# Fitting a minibinder to a GGDEF domain protein

The target was a GGDEF domain-containing protein from Anaerostipes, possibly a single domain of the full protein. Its site spanned helices, strands and loops, mixing hydrophobic side chains with charged ones.

Target sequence: MNFIIIYYLVINYKNINDLKEIAYMDSLTGLKNRNSLFHEAQELIRKNQRFYLIFIDLDCFKQVNDLYGHLAGDEYLCVFAGKTEKFLKNQGMLYRMSGDEFICLFMGKAPEEFLEKLSHLSFSVTDCYIPFKGCSAGSAVFPDDCLSLDKPISLADKKMYRKKNKKHSC

The starting binder had 72 residues and three helices: SLDDAPEPVRELFRERRRVVRELPPEERRMAERAFDFAEEVAPHLPEEQALALILVVDRALEAVFEAKRARQ

The two are predicted to dock like this:
Amino acid sequence: MNFIIIYYLVINYKNINDLKEIAYMDSLTGLKNRNSLFHEAQELIRKNQRFYLIFIDLDCFKQVNDLYGHLAGDEYLCVFAGKTEKFLKNQGMLYRMSGDEFICLFMGKAPEEFLEKLSHLSFSVTDCYIPFKGCSAGSAVFPDDCLSLDKPISLADKKMYRKKNKKHSC
Amino acid sequence: SLDDAPEPVRELFRERRRVVRELPPEERRMAERAFDFAEEVAPHLPEEQALALILVVDRALEAVFEAKRARQ
């Protein structure tokens, strides 16, 4: 009786997909979550693919929650996520890391247009007329062009980041 | 876990975490989460790529903090 077997396979396939959605997607914004970022960044880095790592933090988001409540804050996040994802188009992926923190893996050659659009982003949450209070973003390129010049990082060079700083100099 | 990572990777994380602990609270929390992400990824990478990731995270954090300070 193939119908019962087919039905069971369909139910198991659906359950597996639902679990994947929970594991890899942010249920509020529909963006990929921290687990997705972990695995996808690992893949890019293992292949030594060049990409920009972009950190994005919403300015004054605690105030939005404090003044207007968590429902308004949730809508604020969803609007931000949707507009920011639209700016990326096919050049990268946007991930929600925590409350008001986002990361973008940008595979395009120049993120400056995206960052410019982000810096001019404007919207209001329609139900409460809450204006967007801005965000702060910073980027760096993997694997860092400075590190790829001529040599791998040596143990001595790595110890220079600790800096034998002037514990005794002023 | 970092226990399985090469010593140079572990030392670079320790150095960056020391710097992070001296940041203002708002910056510190973001930096701690960023290095938590890097610590999850780095043990699964070849040494050179793990070190590059830590440095890229550090540079991106510096850039976002500069942007935040400029807006104040």

Every structure and binding outcome here was computed, and none was measured. In each trial, a script made replacements in the best binder so far, called the template.

## Trial 1: Glu47 to Lys, Leu61 to Phe, Lys68 to Ser

These replacements came out far behind the start in the prediction. Binder Lys68 had formed a salt bridge with target Asp57, which short, neutral serine could not reproduce. Binder Leu61 had rested on target Phe55, while Glu47 had no steady partner. The variant could not be placed reliably, leaving the cause uncertain.

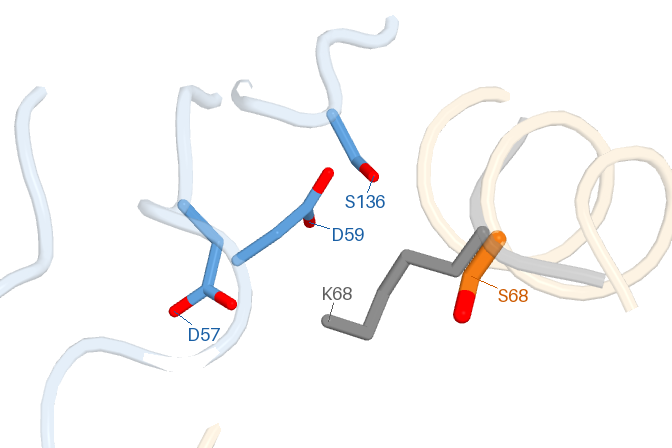
Lys68 to Ser on the earlier pose, with the old side chain gray, the new one orange, and target Asp57, Asp59 and Ser136 blue. The close-ups each come from a single predicted structure, whose polar contacts are dashed; the text counts only contacts that most of the models share.

## Trial 2: Leu61 to Met, Arg71 to Glu

This pair was expected to hurt, and no dependable pose emerged. Binder Arg71 had paired with target Asp59, so glutamate may have turned attraction into repulsion. Flexible methionine may also have fitted target Phe55 less well than leucine.

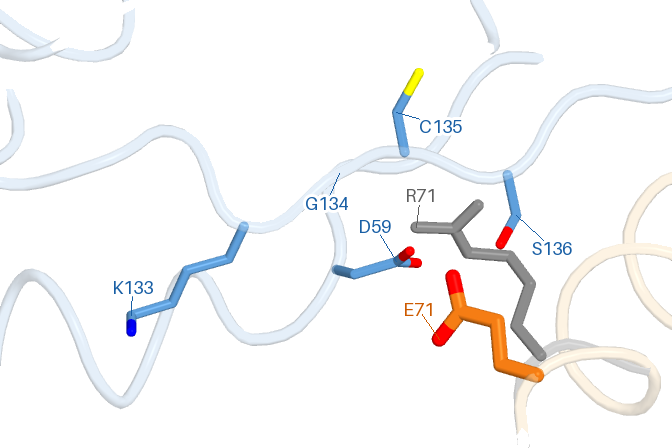
Arg71 to Glu on the earlier pose, near target Asp59 and Cys135.

## Trial 3: Val41 to Arg, Ala60 to Leu

The prediction put this variant far behind, with its placement unresolved. Binder Val41 had touched target Phe38 and Gln42, and binder Ala60 had sat against target Phe55. Larger side chains, one of them charged, plausibly crowded these spots.

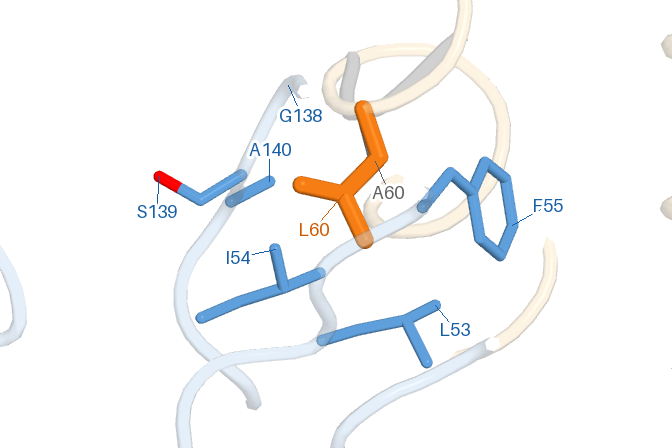
Ala60 to Leu on the earlier pose, beside target Leu53 and Phe55.

## Trial 4: His44 to Glu, Val64 to Tyr

Together, these came out far ahead in the prediction, and the variant became the template. Binder Glu44 gave up histidine's contact with target Phe38 but added a salt bridge to target Arg46, keeping the backbone hydrogen bond there. Binder Tyr64 retained valine's packing on target Ser136 and Ala137, and its longer, hydroxyl-tipped side chain also touched and hydrogen-bonded to target Asp57. Either new polar pairing could have driven the gain.

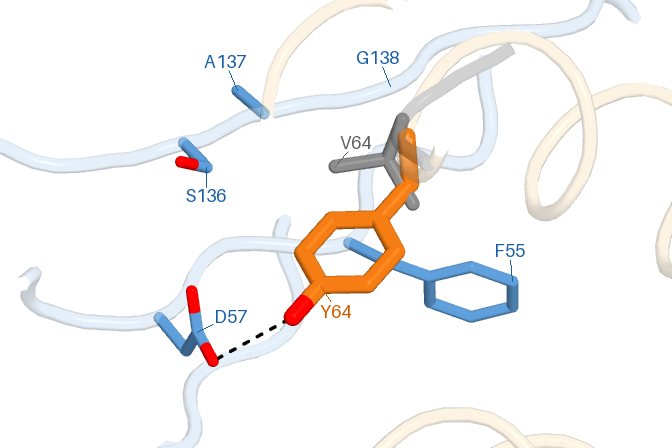
Val64 to Tyr near target Asp57, Ser136 and Ala137, with the old binder laid onto the new pose.

## Trial 5: Met30 to Phe, Leu53 to Phe, Leu55 to Ala

This trio was expected to help, and it joined Glu44 and Tyr64 in the template. Binder Phe53 kept leucine's contact with target Ile45 and also reached target Phe142, suggesting that a broad ring suited this hydrophobic patch.

The other two positions shed contacts. Binder Phe30 held target Phe55 and Glu101 but released Ile56 and Asp57, while binder Ala55 held target Cys146 but released Ile153. No single replacement could take the credit.

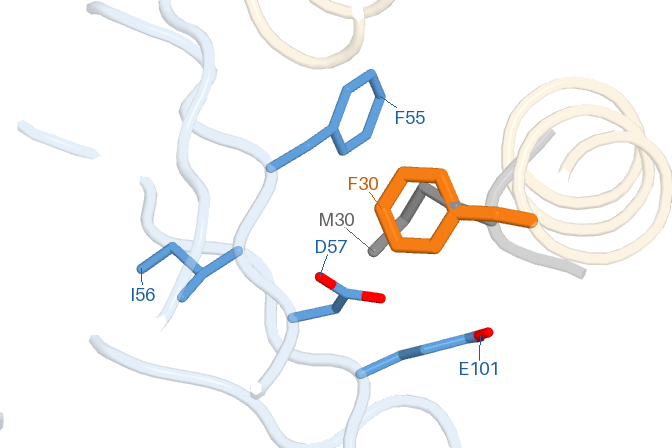
Met30 to Phe among target Phe55, Ile56, Asp57 and Glu101.

## Trial 6: Glu15 to Gln, Leu45 to Asn

Here the variant fell far behind the new template in the prediction, and its pose changed. Binder Leu45 had lain against target Ile45, whereas polar asparagine found no lasting partner. Binder position 15 only grazed the target before and after, making the lost hydrophobic contact the likelier cause.

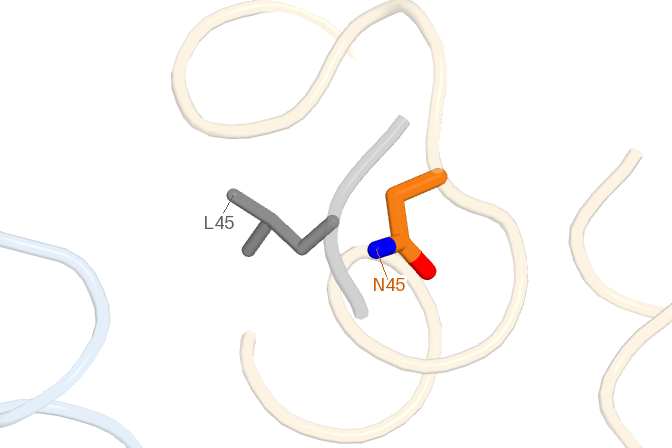
Leu45 to Asn, with the old binder laid onto the new pose.

## Trial 7: Phe13 to Leu, Ile54 to Val, Val57 to Ala

Shrinking these three side chains was expected to hurt. Binder Val57 had nestled against target Leu53 and Phe55, which alanine scarcely reached. Binder positions 13 and 54 had no steady target contact, though trimming them might have loosened the binder's own packing.

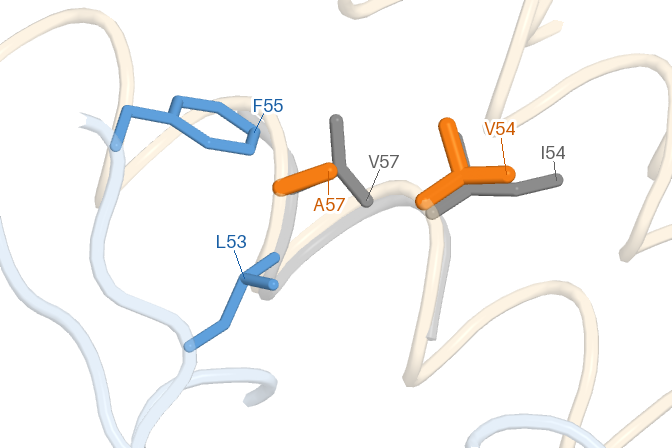
Val57 to Ala and Ile54 to Val, with target Leu53 and Phe55.

## Trial 8: Leu23 to Gln, Leu51 to Val, Val57 to Ala

This set landed far behind in the prediction. Binder Ala57 again only brushed target Leu53 and Phe55, and binder Gln23 lost leucine's contact with target Tyr161. Binder Val51 picked up target Leu149, apparently too little to offset the lost hydrophobic packing.

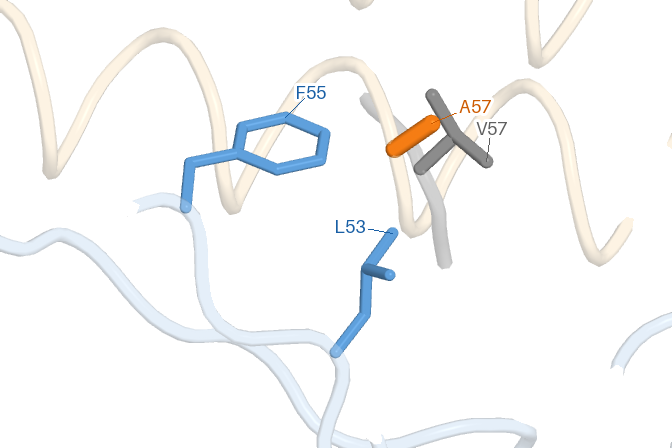
Val57 to Ala beside target Leu53 and Phe55.

## Trial 9: Asp4 to Gly, Val57 to Ala

The pair was expected to hurt badly. Packing thinned at binder position 57, and contacts elsewhere with target Ser154, Lys158 and Tyr161 disappeared. Binder position 4 had no steady partner in either form, so the contacts did not fully explain the size of the drop.

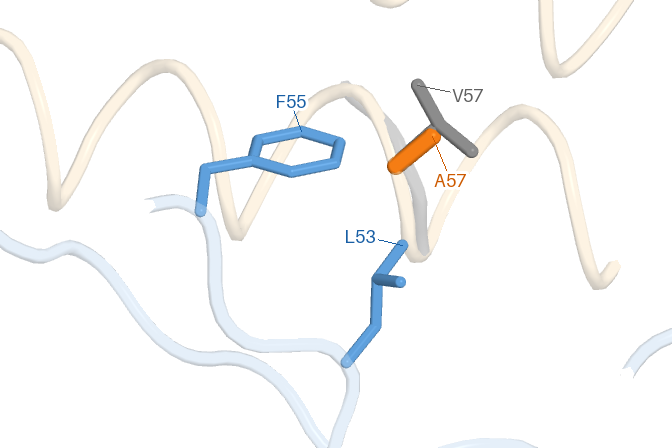
Val57 to Ala, shown with target Leu53 and Phe55.

## Trial 10: Arg21 to Glu, Val57 to Ala, Asp58 to Glu

In the prediction, this variant came out behind. Binder Asp58 had leaned on target Ile153, but the longer glutamate merely skimmed target Leu155, perhaps compounding the sparse packing of binder Ala57. The charge reversal at binder position 21 involved no stable target contact.

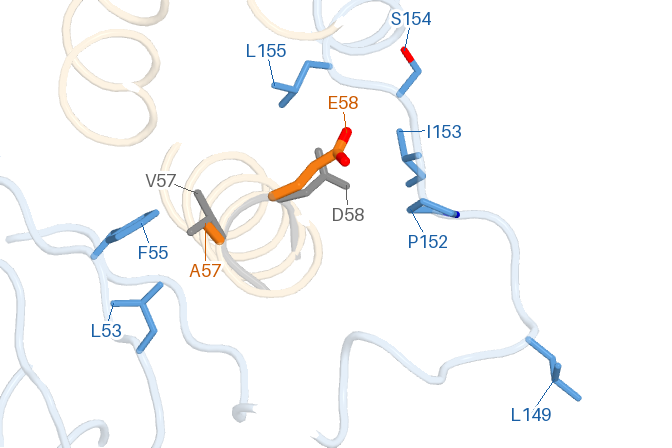
Asp58 to Glu and Val57 to Ala, with target Leu53, Phe55, Ile153 and Leu155.

## Trial 11: Arg16 to Met, Val57 to Ala

These two were expected to hurt. Binder Met16 traded arginine's contacts with target Pro152 and Ile153 for target Leu155, while binder Ala57 hardly met target Leu53 and Phe55. Either change could have contributed.

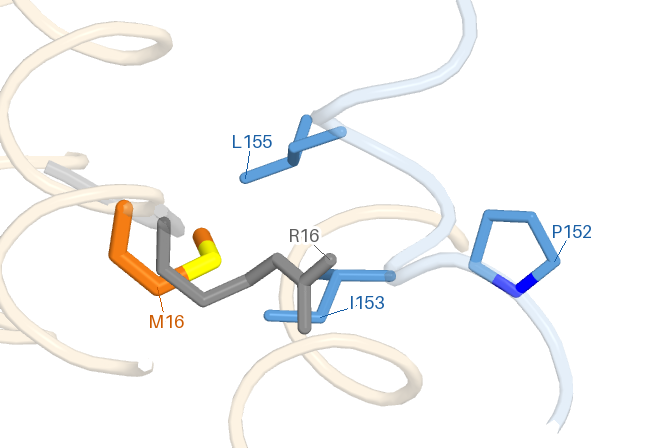
Arg16 to Met near target Pro152, Ile153 and Leu155.

## Trial 12: Val19 to Phe, Leu45 to Val

The prediction put this pair about level, and the template stayed. Binder Val45 kept target Ile45 and added Arg46, consistent with an aliphatic side chain suiting that spot. Binder Phe19 left target Ile153 and Ala156, and binder Glu44 lost its salt bridge, losses that new packing elsewhere may have balanced.

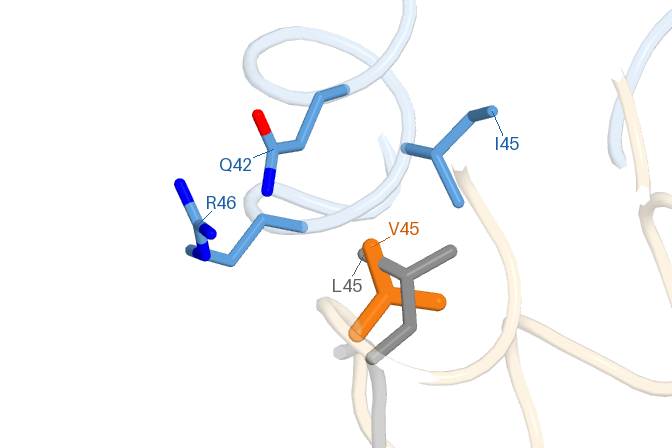
Leu45 to Val beside target Gln42, Ile45 and Arg46.

## Trial 13: Glu39 to Phe, Val57 to Ala

This combination was expected to make little difference and was not kept. Binder Ala57 again made only glancing contact, but binder Phe53 gained target Phe51 and Leu53, possibly compensating. Binder position 39 had no steady partner before or after, so its role remained unexplained.

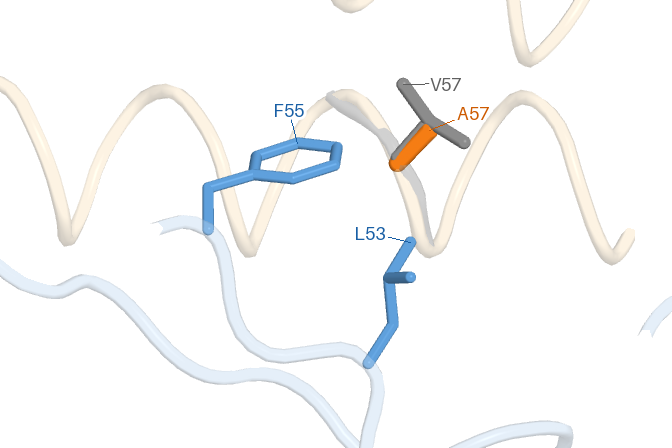
Val57 to Ala next to target Leu53 and Phe55.

## Trial 14: Glu27 to Asp, Asp58 to Glu

Exchanging these acids left the prediction roughly unchanged, and the template stood. The shorter binder Asp27 nearly lost target Tyr161, and binder Glu58 shifted from target Ile153 to Leu155. Binder Lys68 lost its salt bridges, perhaps offset by further contacts around target Leu155.

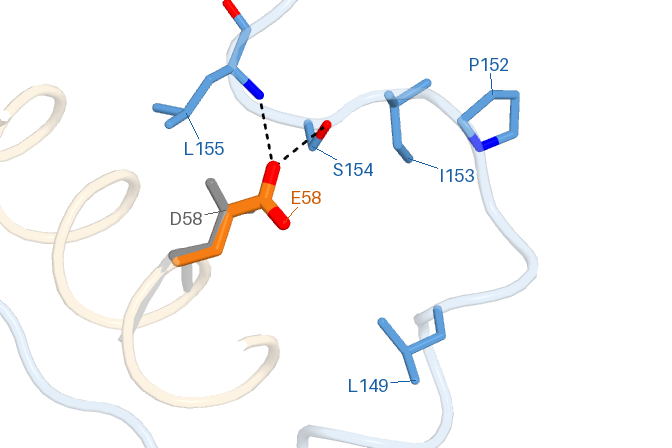
Asp58 to Glu near target Ile153, Ser154 and Leu155.

## Trial 15: Leu45 to Tyr, Ala55 to Val, Lys68 to Arg

This variant came out far behind in the prediction. Binder Tyr45 kept target Ile45 and added Gln42 and Arg46, yet its neighbour Glu44 lost the salt bridge to target Arg46. Binder Arg68 paired with target Asp57 but no longer Asp59, while binder Val55 still touched target Cys146. The added bulk may have disturbed the fit, despite tyrosine's extra contacts.

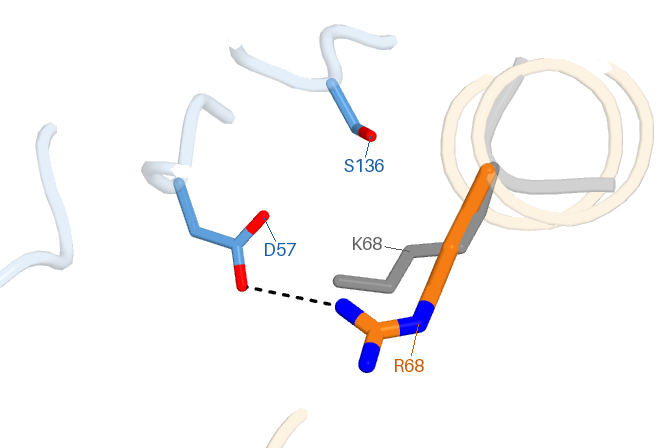
Lys68 to Arg near target Asp57 and Ser136, with the old binder laid onto the new pose.

## Trial 16: Pro24 to Gln, Arg33 to Tyr, Ala60 to Arg

These replacements were expected to hurt greatly, and no trustworthy pose was found. Binder Pro24 had touched target Asn165, and binder Arg33 had formed a hydrogen bond with target Ser98 and a salt bridge with target Glu101. Tyrosine removed that charge, while binder Arg60 probably could not fit where alanine had met target Leu53 and Phe55.

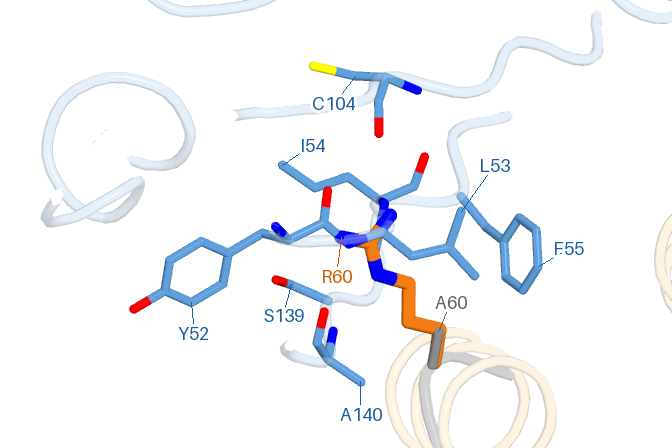
Ala60 to Arg on the earlier pose, beside target Leu53, Phe55 and Ala140.

## What the target asked of a binder

The best design came from trial 5 and finished far ahead of the start in the prediction, with a confidently modelled interface. It carried Met30 to Phe, His44 to Glu, Leu53 to Phe, Leu55 to Ala and Val64 to Tyr.

Final sequence: SLDDAPEPVRELFRERRRVVRELPPEERRFAERAFDFAEEVAPELPEEQALAFIAVVDRALEAYFEAKRARQ

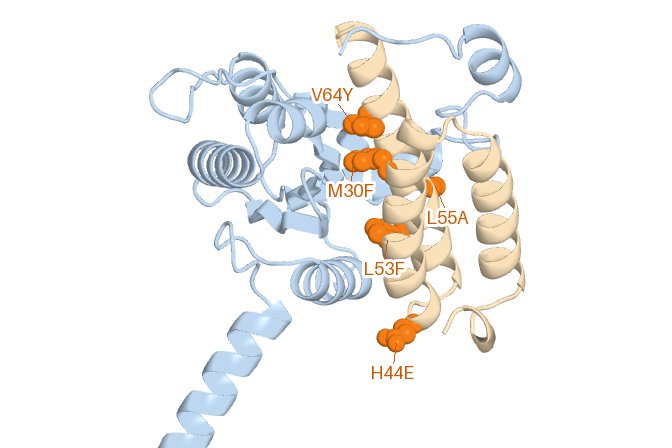
The final complex, with the target pale blue, the binder pale orange and side chains that differ from the start as orange spheres.

Because replacements always came in groups, the preference at any one position remained an inference. The predictions favored a hydrophobic centre, with binder Phe30, Val57, Ala60 and Leu61 covering the patch formed by target Leu53 and Phe55. Nearby, they favored binder Phe53 against target Ile45 and Phe142, with leucine or valine at binder position 45.

Around that centre, they favored complementary polar groups: binder Glu44 for target Arg46, binder Arg33 for target Glu101, and binder Tyr64, Lys68 and Arg71 for the target's acidic Asp57 and Asp59, although some salt bridges were lost without a net penalty.

They disfavored binders carrying bulky residues at 60, arginine at 41, asparagine or tyrosine at 45, serine or arginine at 68, or glutamate at 71. Designs with alanine at 57 usually fell behind, and at best drew level.